# Side-chain choices for an antibody Fv against RaiA

The surface this Fv covers lies along two helices of the ribosome-associated translation inhibitor RaiA from Ignavibacteriota, and it mixes charged and polar side chains with exposed hydrophobic ones. Every structure and binding outcome here is computed, and none is measured.

Target sequence: MNIRITSRKFKAKESLKDFLRSEIKSLERFNDQIMDCNVVLSFTHLKDSIKTAEFIIKLPKHTITVSVSSDEFEKSVTLAIDKIVKQLVKVKTKKHNRKKVEPKGDVDED

Starting Fv: VH: EVQLVQSGAEVKKPGSSVKVSCKASGYTFTKYPLHWVRQAPGQGLEWIGEIVPAYGINNYNQKFKDRATLTVDKSTSTAYMELSSLRSEDTAVYYCARSEMLGRLRDIFDIWGQGTLVTVSS VL: DIQMTQSPSSVSASVGDRVTITCKASQGISSALAWYQQKPGKSPKLLIYAANKLASGVPSRFSDSGSGTDFTLTISSLQPEDFATYFCQQYFNFLATFGGGTKVEIK

In silico complex, binder last:
């Protein structure tokens, strides 16, 4: 899997890039056919800093695109990765994966 | 409290199979990967594989791919590790362990079972 | 796969000694290294992860250092309860690999 991380108009800390690489490598547990992962980090200067992580995940016959914004890059990345995992599971060609891989209940937190 | 409780010690003959259970309590079973790790006497730790109960996804160390089978029973919050074609070098303590699935804490084993000694002898 | 080489295999030390244990990864793992303590007959216990983050209840005499490939666990003043075997583990990817362990023994 090829990983490319781009920061628009700022220099991302190496710790953030390392976090990204580690999170992206973990996606292989859900789908071993990922070819490329491109990440664009952006930062909006308005009233509050809005930190956006955009992911483009290339598979042989499908592309997953996810964008999440929050007050911290690591939070935006974590939320984006969660969305990517749900889509990676759905892309599998095995029947009835939806029934066996149901996400955690959103309203029934322990 | 979060707990992983494993089945009791087993003595097996070469060529047979063993199935170790790991019952989870105190947390939402389907939210966390369960891993299996073994430790031969006087040796280090060796990762066997994982199962992600929410998705039914199994991943194995290549060394064990043809002999190990990881399963779960969601209704009892119990994970199972089966190892076939046992050899004397499979004598070890087998642990189940929990990790987070995502984030900075993923794949760190924060909760471990008590271990199950499997002895393979003729 | 990422291989972890741990040294020494054992060390004899006295209460109050400073003990250092090293762990080397076969490729860069950033700061994605965890340390575990294992006492005889017990399961491993998480000590440290993510560049010096102590697990709950772990005393401050435990610390680690390093990034990339070379990592060190330090026990600044060894206590009687610290005689155990210590393991490193990379968590850079989900294919967990462990160091061979270091047994810390009473001198």
């Amino acid at each position: 899997m090829n990983i490319r991380i781009t920061s628009r108009k700022f220099k991302a800390k190496e710790s953030l890039k390392d976090f990204l690489r580690s999170e992206i490598k973990s996606l292989e547990r859900f789908n071993d056919q990922i070819m490329d992962c491109n990440v664009v980090l952006s930062f909006t200067h308005l009233k509050d800093s809005i930190k956006t992580a955009e992911f483009i995940i290339k598979l042989p016959k499908h592309t997953i695109t996810v964008s999440v914004s929050s007050d911290e890059f690591e939070k935006s990345v974590t939320l984006a990765i969660d969305k990517i995992v749900k889509q990676l599971v759905k892309v599998k060609t095995k029947k009835h994966n939806r029934k066996k891989v149901e996400p955690k209940g959103d309203v029934d937190e322990d | 409290e979060v707990q992983l409780v494993q089945s009791g010690a087993e003595v097996k003959k070469p060529g047979s199979s063993v199935k170790v259970s790991c019952k989870a309590s105190g947390y939402t079973f389907t939210k966390y990967p369960l891993h299996w790790v073994r430790q031969a006497p006087g040796q280090g730790l060796e990762w066997i594989g994982e199962i992600v109960p929410a998705y039914g996804i199994n991943n194995y160390n290549q060394k064990f791919k043809d002999r190990a089978t990881l399963t779960v029973d969601k209704s009892t919050s119990t994970a199972y590790m089966e190892l076939s074609s046992l050899r004397s070098e499979d004598t070890a303590v087998y642990y189940c362990a929990r990790s987070e699935m995502l984030g900075r804490l993923r794949d760190i084993f924060d909760i471990w079972g008590q271990g199950t000694l499997v002895t393979v002898s003729s | 796969d990422i291989q972890m080489t741990q040294s020494p295999s054992s060390v004899s030390a006295s209460v109050g000694d400073r003990v250092t244990i090293t762990c080397k990864a076969s490729q860069g793992i950033s700061s994605a290294l965890a340390w575990y303590q294992q006492k005889p007959g017990k399961s491993p216990k998480l000590l440290i992860y993510a560049a010096n983050k102590l697990a709950s209840g772990v005393p401050s005499r435990f610390s680690d250092s390093g990034s990339g490939t070379d990592f060190t666990l330090t026990i600044s003043s060894l206590q009687p309860e610290d005689f155990a075997t210590y393991f490193c583990q990379q968590y850079f990817n989900f294919l967990a690999t462990f160091g061979g362990g270091t047994k810390v023994e009473i001198k």

Binder residues carry H: or L: for the heavy or light chain, while target residues have no prefix. Numbering runs sequentially along each chain. Each variant is built on, and compared with, the best design so far: the incumbent.

## 1. H:Met101

If H:methionine 101 to tyrosine is engineered into this binder, the target is predicted to find it a looser partner. The CDR-H3 methionine rests against Phe30, whereas the variant cannot be placed reliably on the target. A flexible side chain may fit here better than a rigid ring, but there are no new contacts to confirm it. The starting design remains the incumbent.

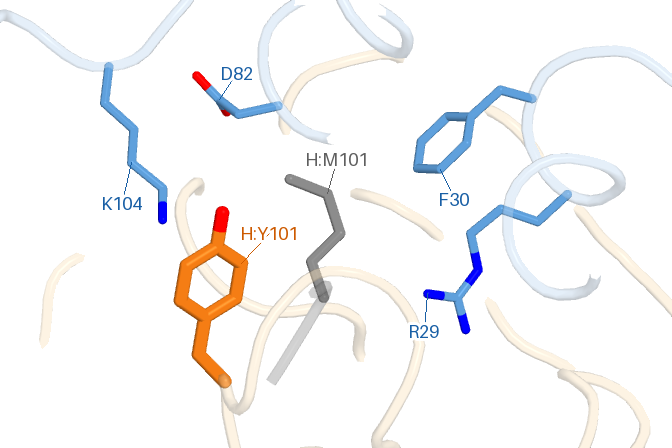
H:methionine 101 (gray) to tyrosine (orange), with the variant overlaid on the earlier pose and target Arg29, Phe30, Asp82 and Lys104 in blue. In every panel, a dashed line is a polar contact in that particular model; the description keeps to bonds found in a majority of the models.

## 2. H:Asn59 and H:Leu102

Introducing H:asparagine 59 to glutamate and H:leucine 102 to histidine greatly decreases predicted affinity. In the incumbent, the asparagine grazes Arg29 and the leucine lies against Ile81 and Asp82. The variant has no trustworthy pose. A polar ring may be a poor neighbor for Ile81, but either edit could be responsible, and both are dropped.

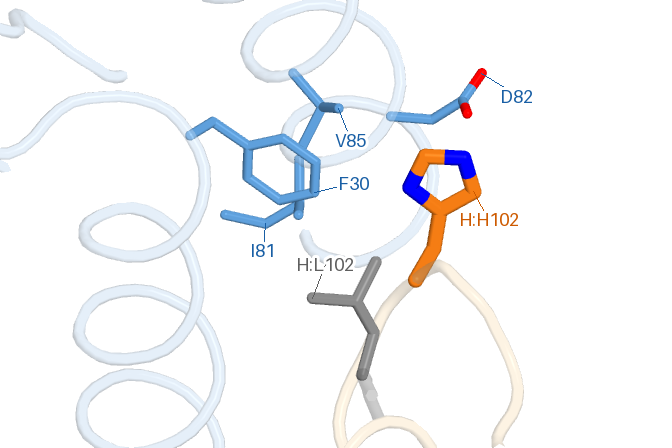
H:leucine 102 to histidine, with target Phe30, Ile81, Asp82 and Val85.

## 3. H:Pro33, H:Asn58 and L:Phe94

For the variant with H:proline 33 to phenylalanine, H:asparagine 58 to alanine and L:phenylalanine 94 to methionine, the computed strength of binding grows. The new CDR-H1 ring reaches Arg29 and Phe30, where proline makes no consistent contact. Neither residue at H:58 engages the target, and L:Met94 keeps Arg29 but gives up Glu28.

The Fv also moves: H:Val52 meets Phe30, H:Tyr55 and H:Ile57 leave it, and H:Tyr55 loses Val85. Filling space at H:33 is a plausible benefit, though it is not isolated. All three edits carry forward.

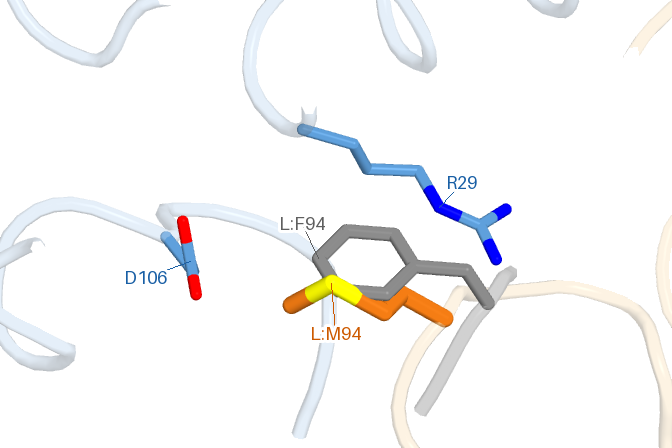
L:phenylalanine 94 to methionine, with the old binder overlaid on the new pose and target Arg29 and Asp106.

## 4. H:Asn59

With H:asparagine 59 to methionine, the binder is expected to hold the target far less avidly. In this incumbent, the CDR-H2 asparagine leans on Arg29 and hydrogen-bonds to its backbone. Methionine makes no lasting contact, and the Fv repositions. Losing the amide's hydrogen bond is the likely cost, so asparagine stays.

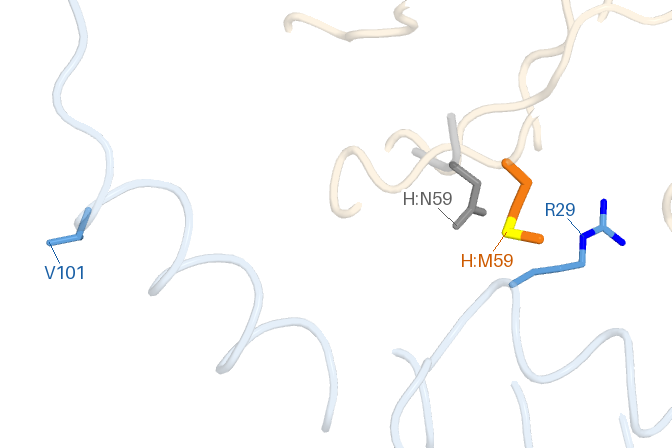
H:asparagine 59 to methionine, with target Arg29 and Val101.

## 5. H:Phe33 and L:Ala32

Pairing H:phenylalanine 33 to isoleucine with L:alanine 32 to phenylalanine strengthens modelled binding. Isoleucine holds Arg29 but releases Phe30. In the adjusted pose, H:Tyr55 and H:Ile57 return to Phe30, and H:Tyr55 regains Val85.

In CDR-L1, the new ring covers Asp18, Phe19 and Ser22, which alanine does not reach. The smaller residue at H:33 may make room for CDR-H2 while the larger one at L:32 buries more surface, but their shares cannot be separated. Both join the incumbent.

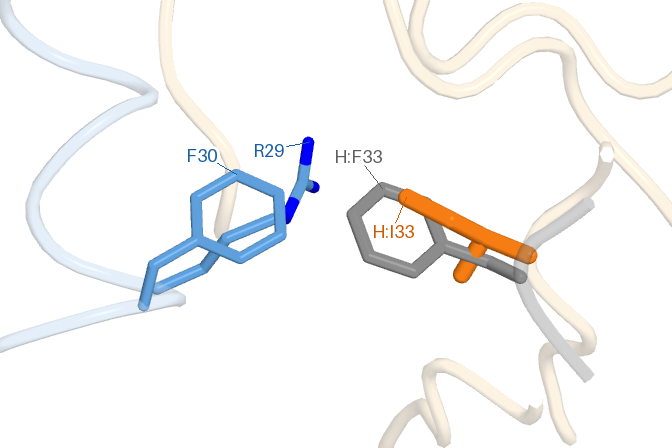
H:phenylalanine 33 to isoleucine, with target Arg29 and Phe30.

## 6. H:Arg106, L:Phe32 and L:Phe92

Combining H:arginine 106 to tyrosine, L:phenylalanine 32 to histidine and L:phenylalanine 92 to alanine appears to impair predicted binding. The arginine forms a salt bridge with Glu23 and hydrogen bonds to Ser22 and Ser26; tyrosine merely lies against Arg29.

The light chain loosens too. L:His32 only brushes Ser22, and L:Ala92 trades packing and a backbone hydrogen bond at Ser22 for a faint touch on Lys25. Elsewhere, H:Arg104 loses Glu74 and L:Ser30 loses Asp18. The losses are too widespread to assign to one edit, and none is kept.

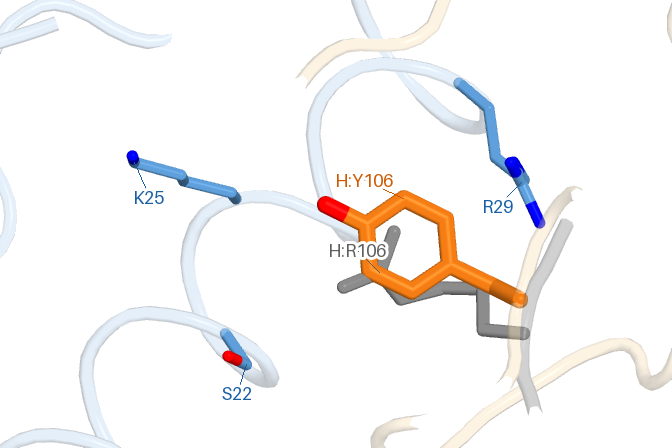
H:arginine 106 to tyrosine, with the old binder overlaid on the new pose and target Ser22, Lys25 and Arg29.

## 7. H:Gly103

If H:glycine 103 to lysine is built in, the target is predicted to find the Fv a much looser partner. Glycine's backbone hydrogen-bonds to Glu23, while lysine finds no stable partner despite its complementary charge. As the Fv moves, H:Leu102 gains Val85, but H:Arg106 loses its hydrogen bonds to Ser22 and its packing against Glu23. The loop probably needs glycine's small size or backbone freedom, and glycine is retained.

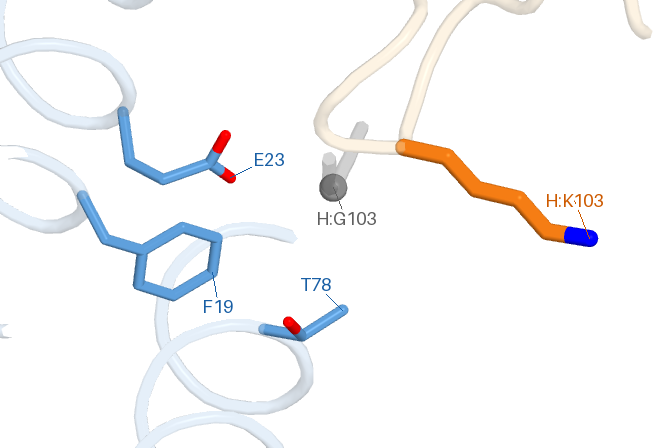
H:glycine 103 to lysine, with target Phe19, Glu23 and Thr78.

## 8. L:Met94

Introducing L:methionine 94 to phenylalanine increases computed affinity. This restores the starting CDR-L3 residue, which spans Glu28 and Arg29 where methionine meets only Arg29. A broad ring presumably covers the aliphatic stems of these charged residues better. It also suggests that variant 3 gains in spite of its methionine. The edit carries forward.

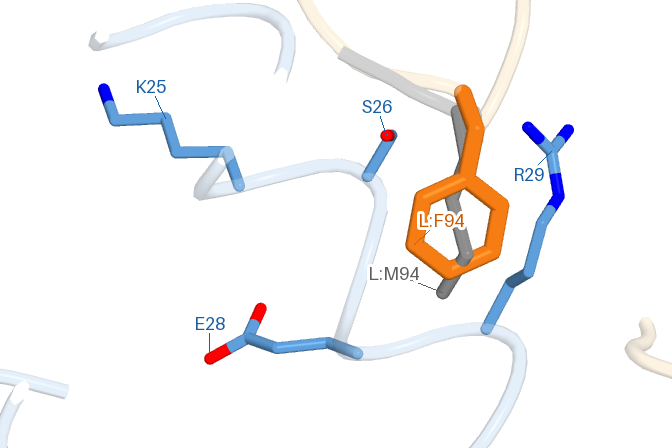
L:methionine 94 to phenylalanine, with target Lys25, Ser26, Glu28 and Arg29.

## 9. H:Ile33

For the H:isoleucine 33 to glutamate variant, the predicted strength of binding shrinks. Glutamate stays against Arg29 and adds a salt bridge to it, but H:Met101 loses Phe30. Arg29 already has acidic partners in H:Glu50 and H:Asp107, so another may not repay the cost of stripping water from a carboxylate. The incumbent keeps isoleucine.

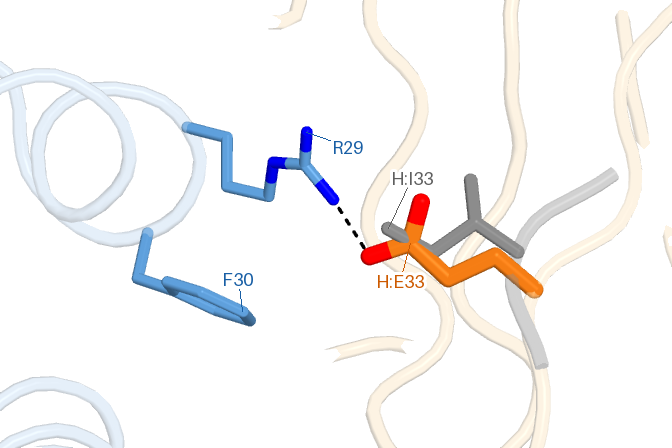
H:isoleucine 33 to glutamate, with target Arg29 and Phe30.

## 10. H:Arg106

With H:arginine 106 to tyrosine alone, the modelled binder may well hold the target far less avidly. Arginine bridges to Glu23, hydrogen-bonds to both the side chain and backbone of Ser22, and lies along Ser26. Tyrosine sustains none of this. That network seems to outweigh any repulsion between H:Arg106 and nearby Arg29, and the edit is rejected.

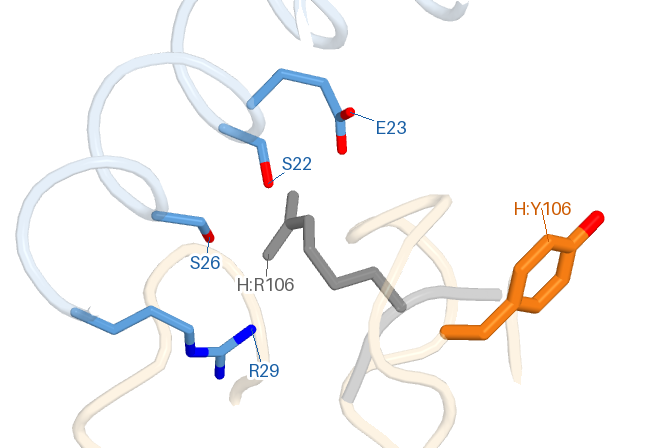
H:arginine 106 to tyrosine, with target Ser22, Glu23, Ser26 and Arg29.

## 11. H:Asn59, H:Arg104 and L:Tyr91

Together, H:asparagine 59 to threonine, H:arginine 104 to glutamine and L:tyrosine 91 to phenylalanine sharply weaken predicted binding. Threonine loses the hydrogen bond to the Arg29 backbone. Glutamine only skims Thr78, giving up arginine's contact with Phe19 and salt bridge to Glu74. At L:91, a marginal contact with Ser22 disappears.

The Fv settles differently, with H:Leu102 reaching Val85 and the H:Gly103 backbone bonding to Asp82. Meanwhile H:Ile33 loses Arg29, H:Tyr55 loses Val85, and H:Arg106 loses the Ser22 backbone. The heavy-chain edits look the likelier causes, though neither is isolated. All three are discarded.

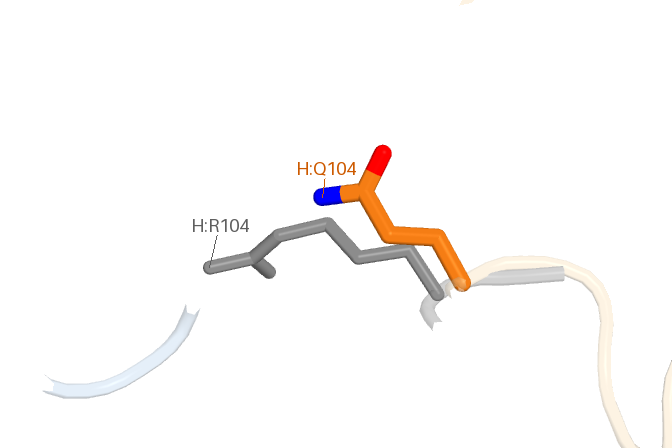
H:arginine 104 to glutamine, with the old binder overlaid on the new pose and no target residue close enough to draw.

## 12. L:Phe32

The L:phenylalanine 32 to tyrosine edit appears to have little effect on computed binding. Phenylalanine contacts Asp18 and Ser22 in this incumbent, and tyrosine retains Ser22. The ring seems to be the useful part, with no net benefit from the hydroxyl. Phenylalanine stays.

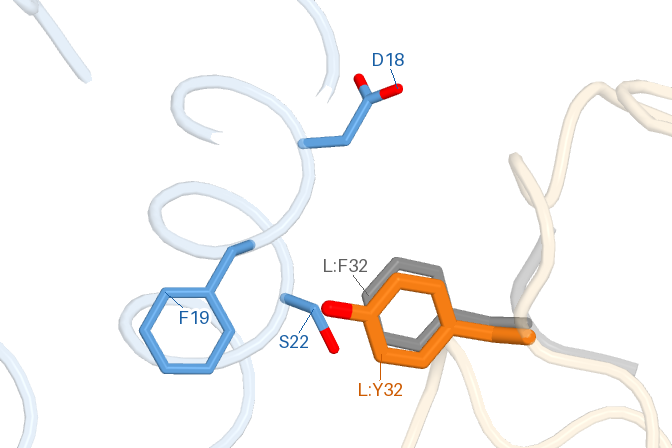
L:phenylalanine 32 to tyrosine, with target Asp18, Phe19 and Ser22.

## 13. L:Tyr91

If L:tyrosine 91 to serine is engineered in, the target is expected to find the binder a tighter partner. Both residues only graze Ser22, so direct contacts do not explain the gain. H:Leu102 picks up Ile81, and removing bulk from CDR-L3 may let CDR-H3 settle, but that is speculation. Serine enters the incumbent.

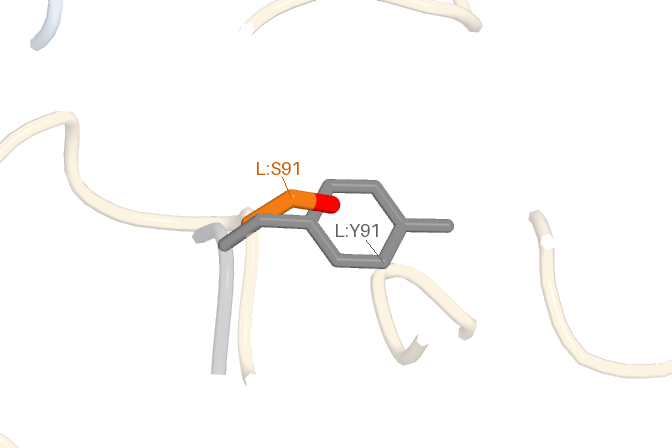
L:tyrosine 91 to serine, with no target residue near enough to show.

## 14. H:Leu102 and L:Asn93

Introducing H:leucine 102 to valine and L:asparagine 93 to threonine leaves predicted affinity about unchanged. The shorter valine keeps Ile81 but loses Asp82. At L:93, a slight touch on Lys25 becomes one on Ser26, while L:Phe92 gains Lys25. A smaller aliphatic residue seems tolerable at H:102, although the edits could offset each other. Neither is adopted.

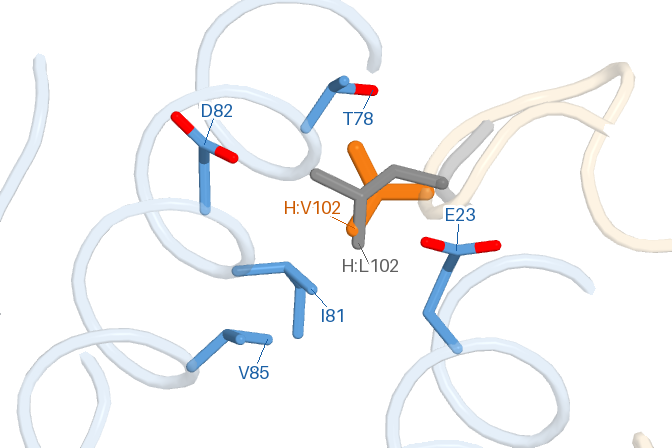
H:leucine 102 to valine, with target Glu23, Thr78, Ile81, Asp82 and Val85.

## 15. L:Ser91

For the L:serine 91 to histidine variant, the modelled strength of binding persists at about the same level. Histidine, like serine, hardly reaches Ser22. L:Phe92 gains Arg21 and H:Leu102 loses Ile81, which cautions against crediting the Ile81 contact alone for variant 13. The incumbent keeps serine.

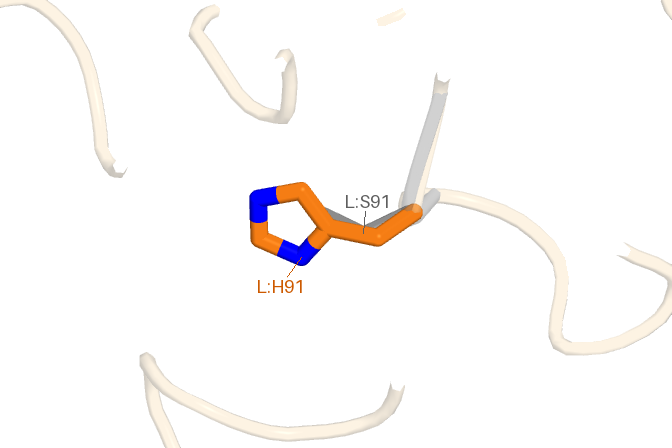
L:serine 91 to histidine, with no target residue within drawing range.

## 16. H:Arg106

With H:arginine 106 to alanine, the binder is predicted to bind far less avidly. A methyl group cannot replace the interactions with Ser22, Glu23 and Ser26. H:Leu102 trades Asp82 for Val85, the H:Met101 backbone bonds to Arg29, and L:Phe92 reaches Lys25, but these changes do not compensate. Since both alanine and tyrosine do poorly, arginine's reach, charge and hydrogen-bond donors probably matter more than bulk. The edit is dropped.

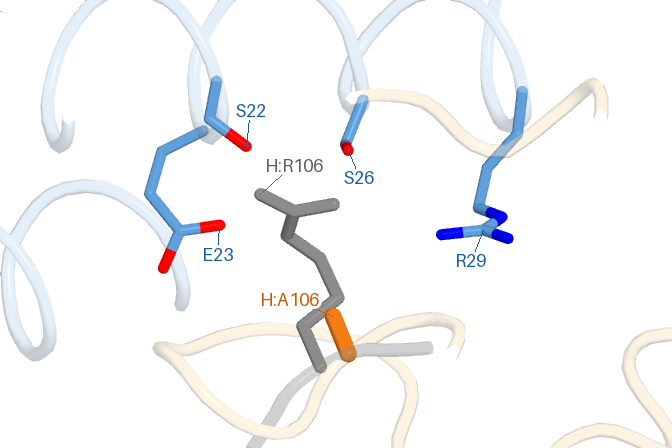
H:arginine 106 to alanine, with target Ser22, Glu23, Ser26 and Arg29.

## The resulting design

Variant 13 is the best overall, with a confidently modelled interface and far better predicted binding than the start. Its net edits are H:proline 33 to isoleucine, H:asparagine 58 to alanine, L:alanine 32 to phenylalanine and L:tyrosine 91 to serine. H:Ala58 comes along without evidence of a benefit of its own.

Final Fv: VH: EVQLVQSGAEVKKPGSSVKVSCKASGYTFTKYILHWVRQAPGQGLEWIGEIVPAYGIANYNQKFKDRATLTVDKSTSTAYMELSSLRSEDTAVYYCARSEMLGRLRDIFDIWGQGTLVTVSS VL: DIQMTQSPSSVSASVGDRVTITCKASQGISSFLAWYQQKPGKSPKLLIYAANKLASGVPSRFSDSGSGTDFTLTISSLQPEDFATYFCQQSFNFLATFGGGTKVEIK

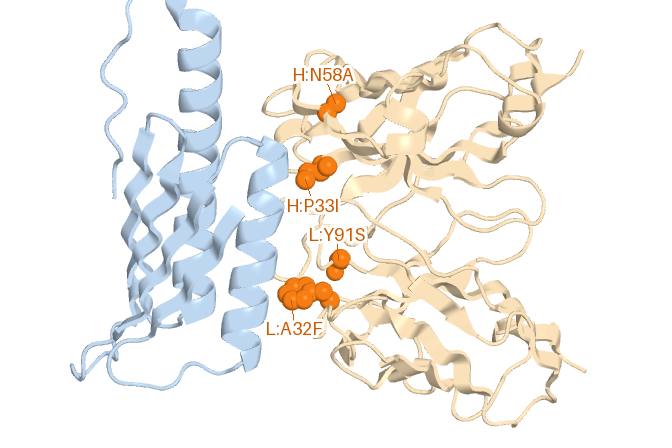
The final complex, with the target in pale blue, the binder in pale orange and side chains that differ from the start as orange spheres.

## What RaiA wants from a binder

The predictions most clearly favor keeping specific polar contacts: arginine at H:106 for Ser22 and Glu23, glycine at H:103 for a backbone hydrogen bond to Glu23, and asparagine at H:59 for the Arg29 backbone. H:Arg104 against Phe19 and Glu74, and L:Phe92 against Ser22, also look useful, though they are edited only in combinations.

Around Arg29, which H:Glu50 and H:Asp107 already pair with, they favor nonpolar cover from isoleucine at H:33 and phenylalanine at L:94. Phe30 sits among H:Val52, H:Tyr55, H:Ile57 and H:Met101, with methionine preferred to tyrosine at H:101. The better designs also put an aliphatic residue at H:102 near Ile81, phenylalanine or tyrosine at L:32 over Ser22, and serine or histidine at L:91.

The predictions argue against replacing the polar anchors, and against adding a charge just because an opposite one is nearby: glutamate at H:33 and lysine at H:103 both lower computed affinity.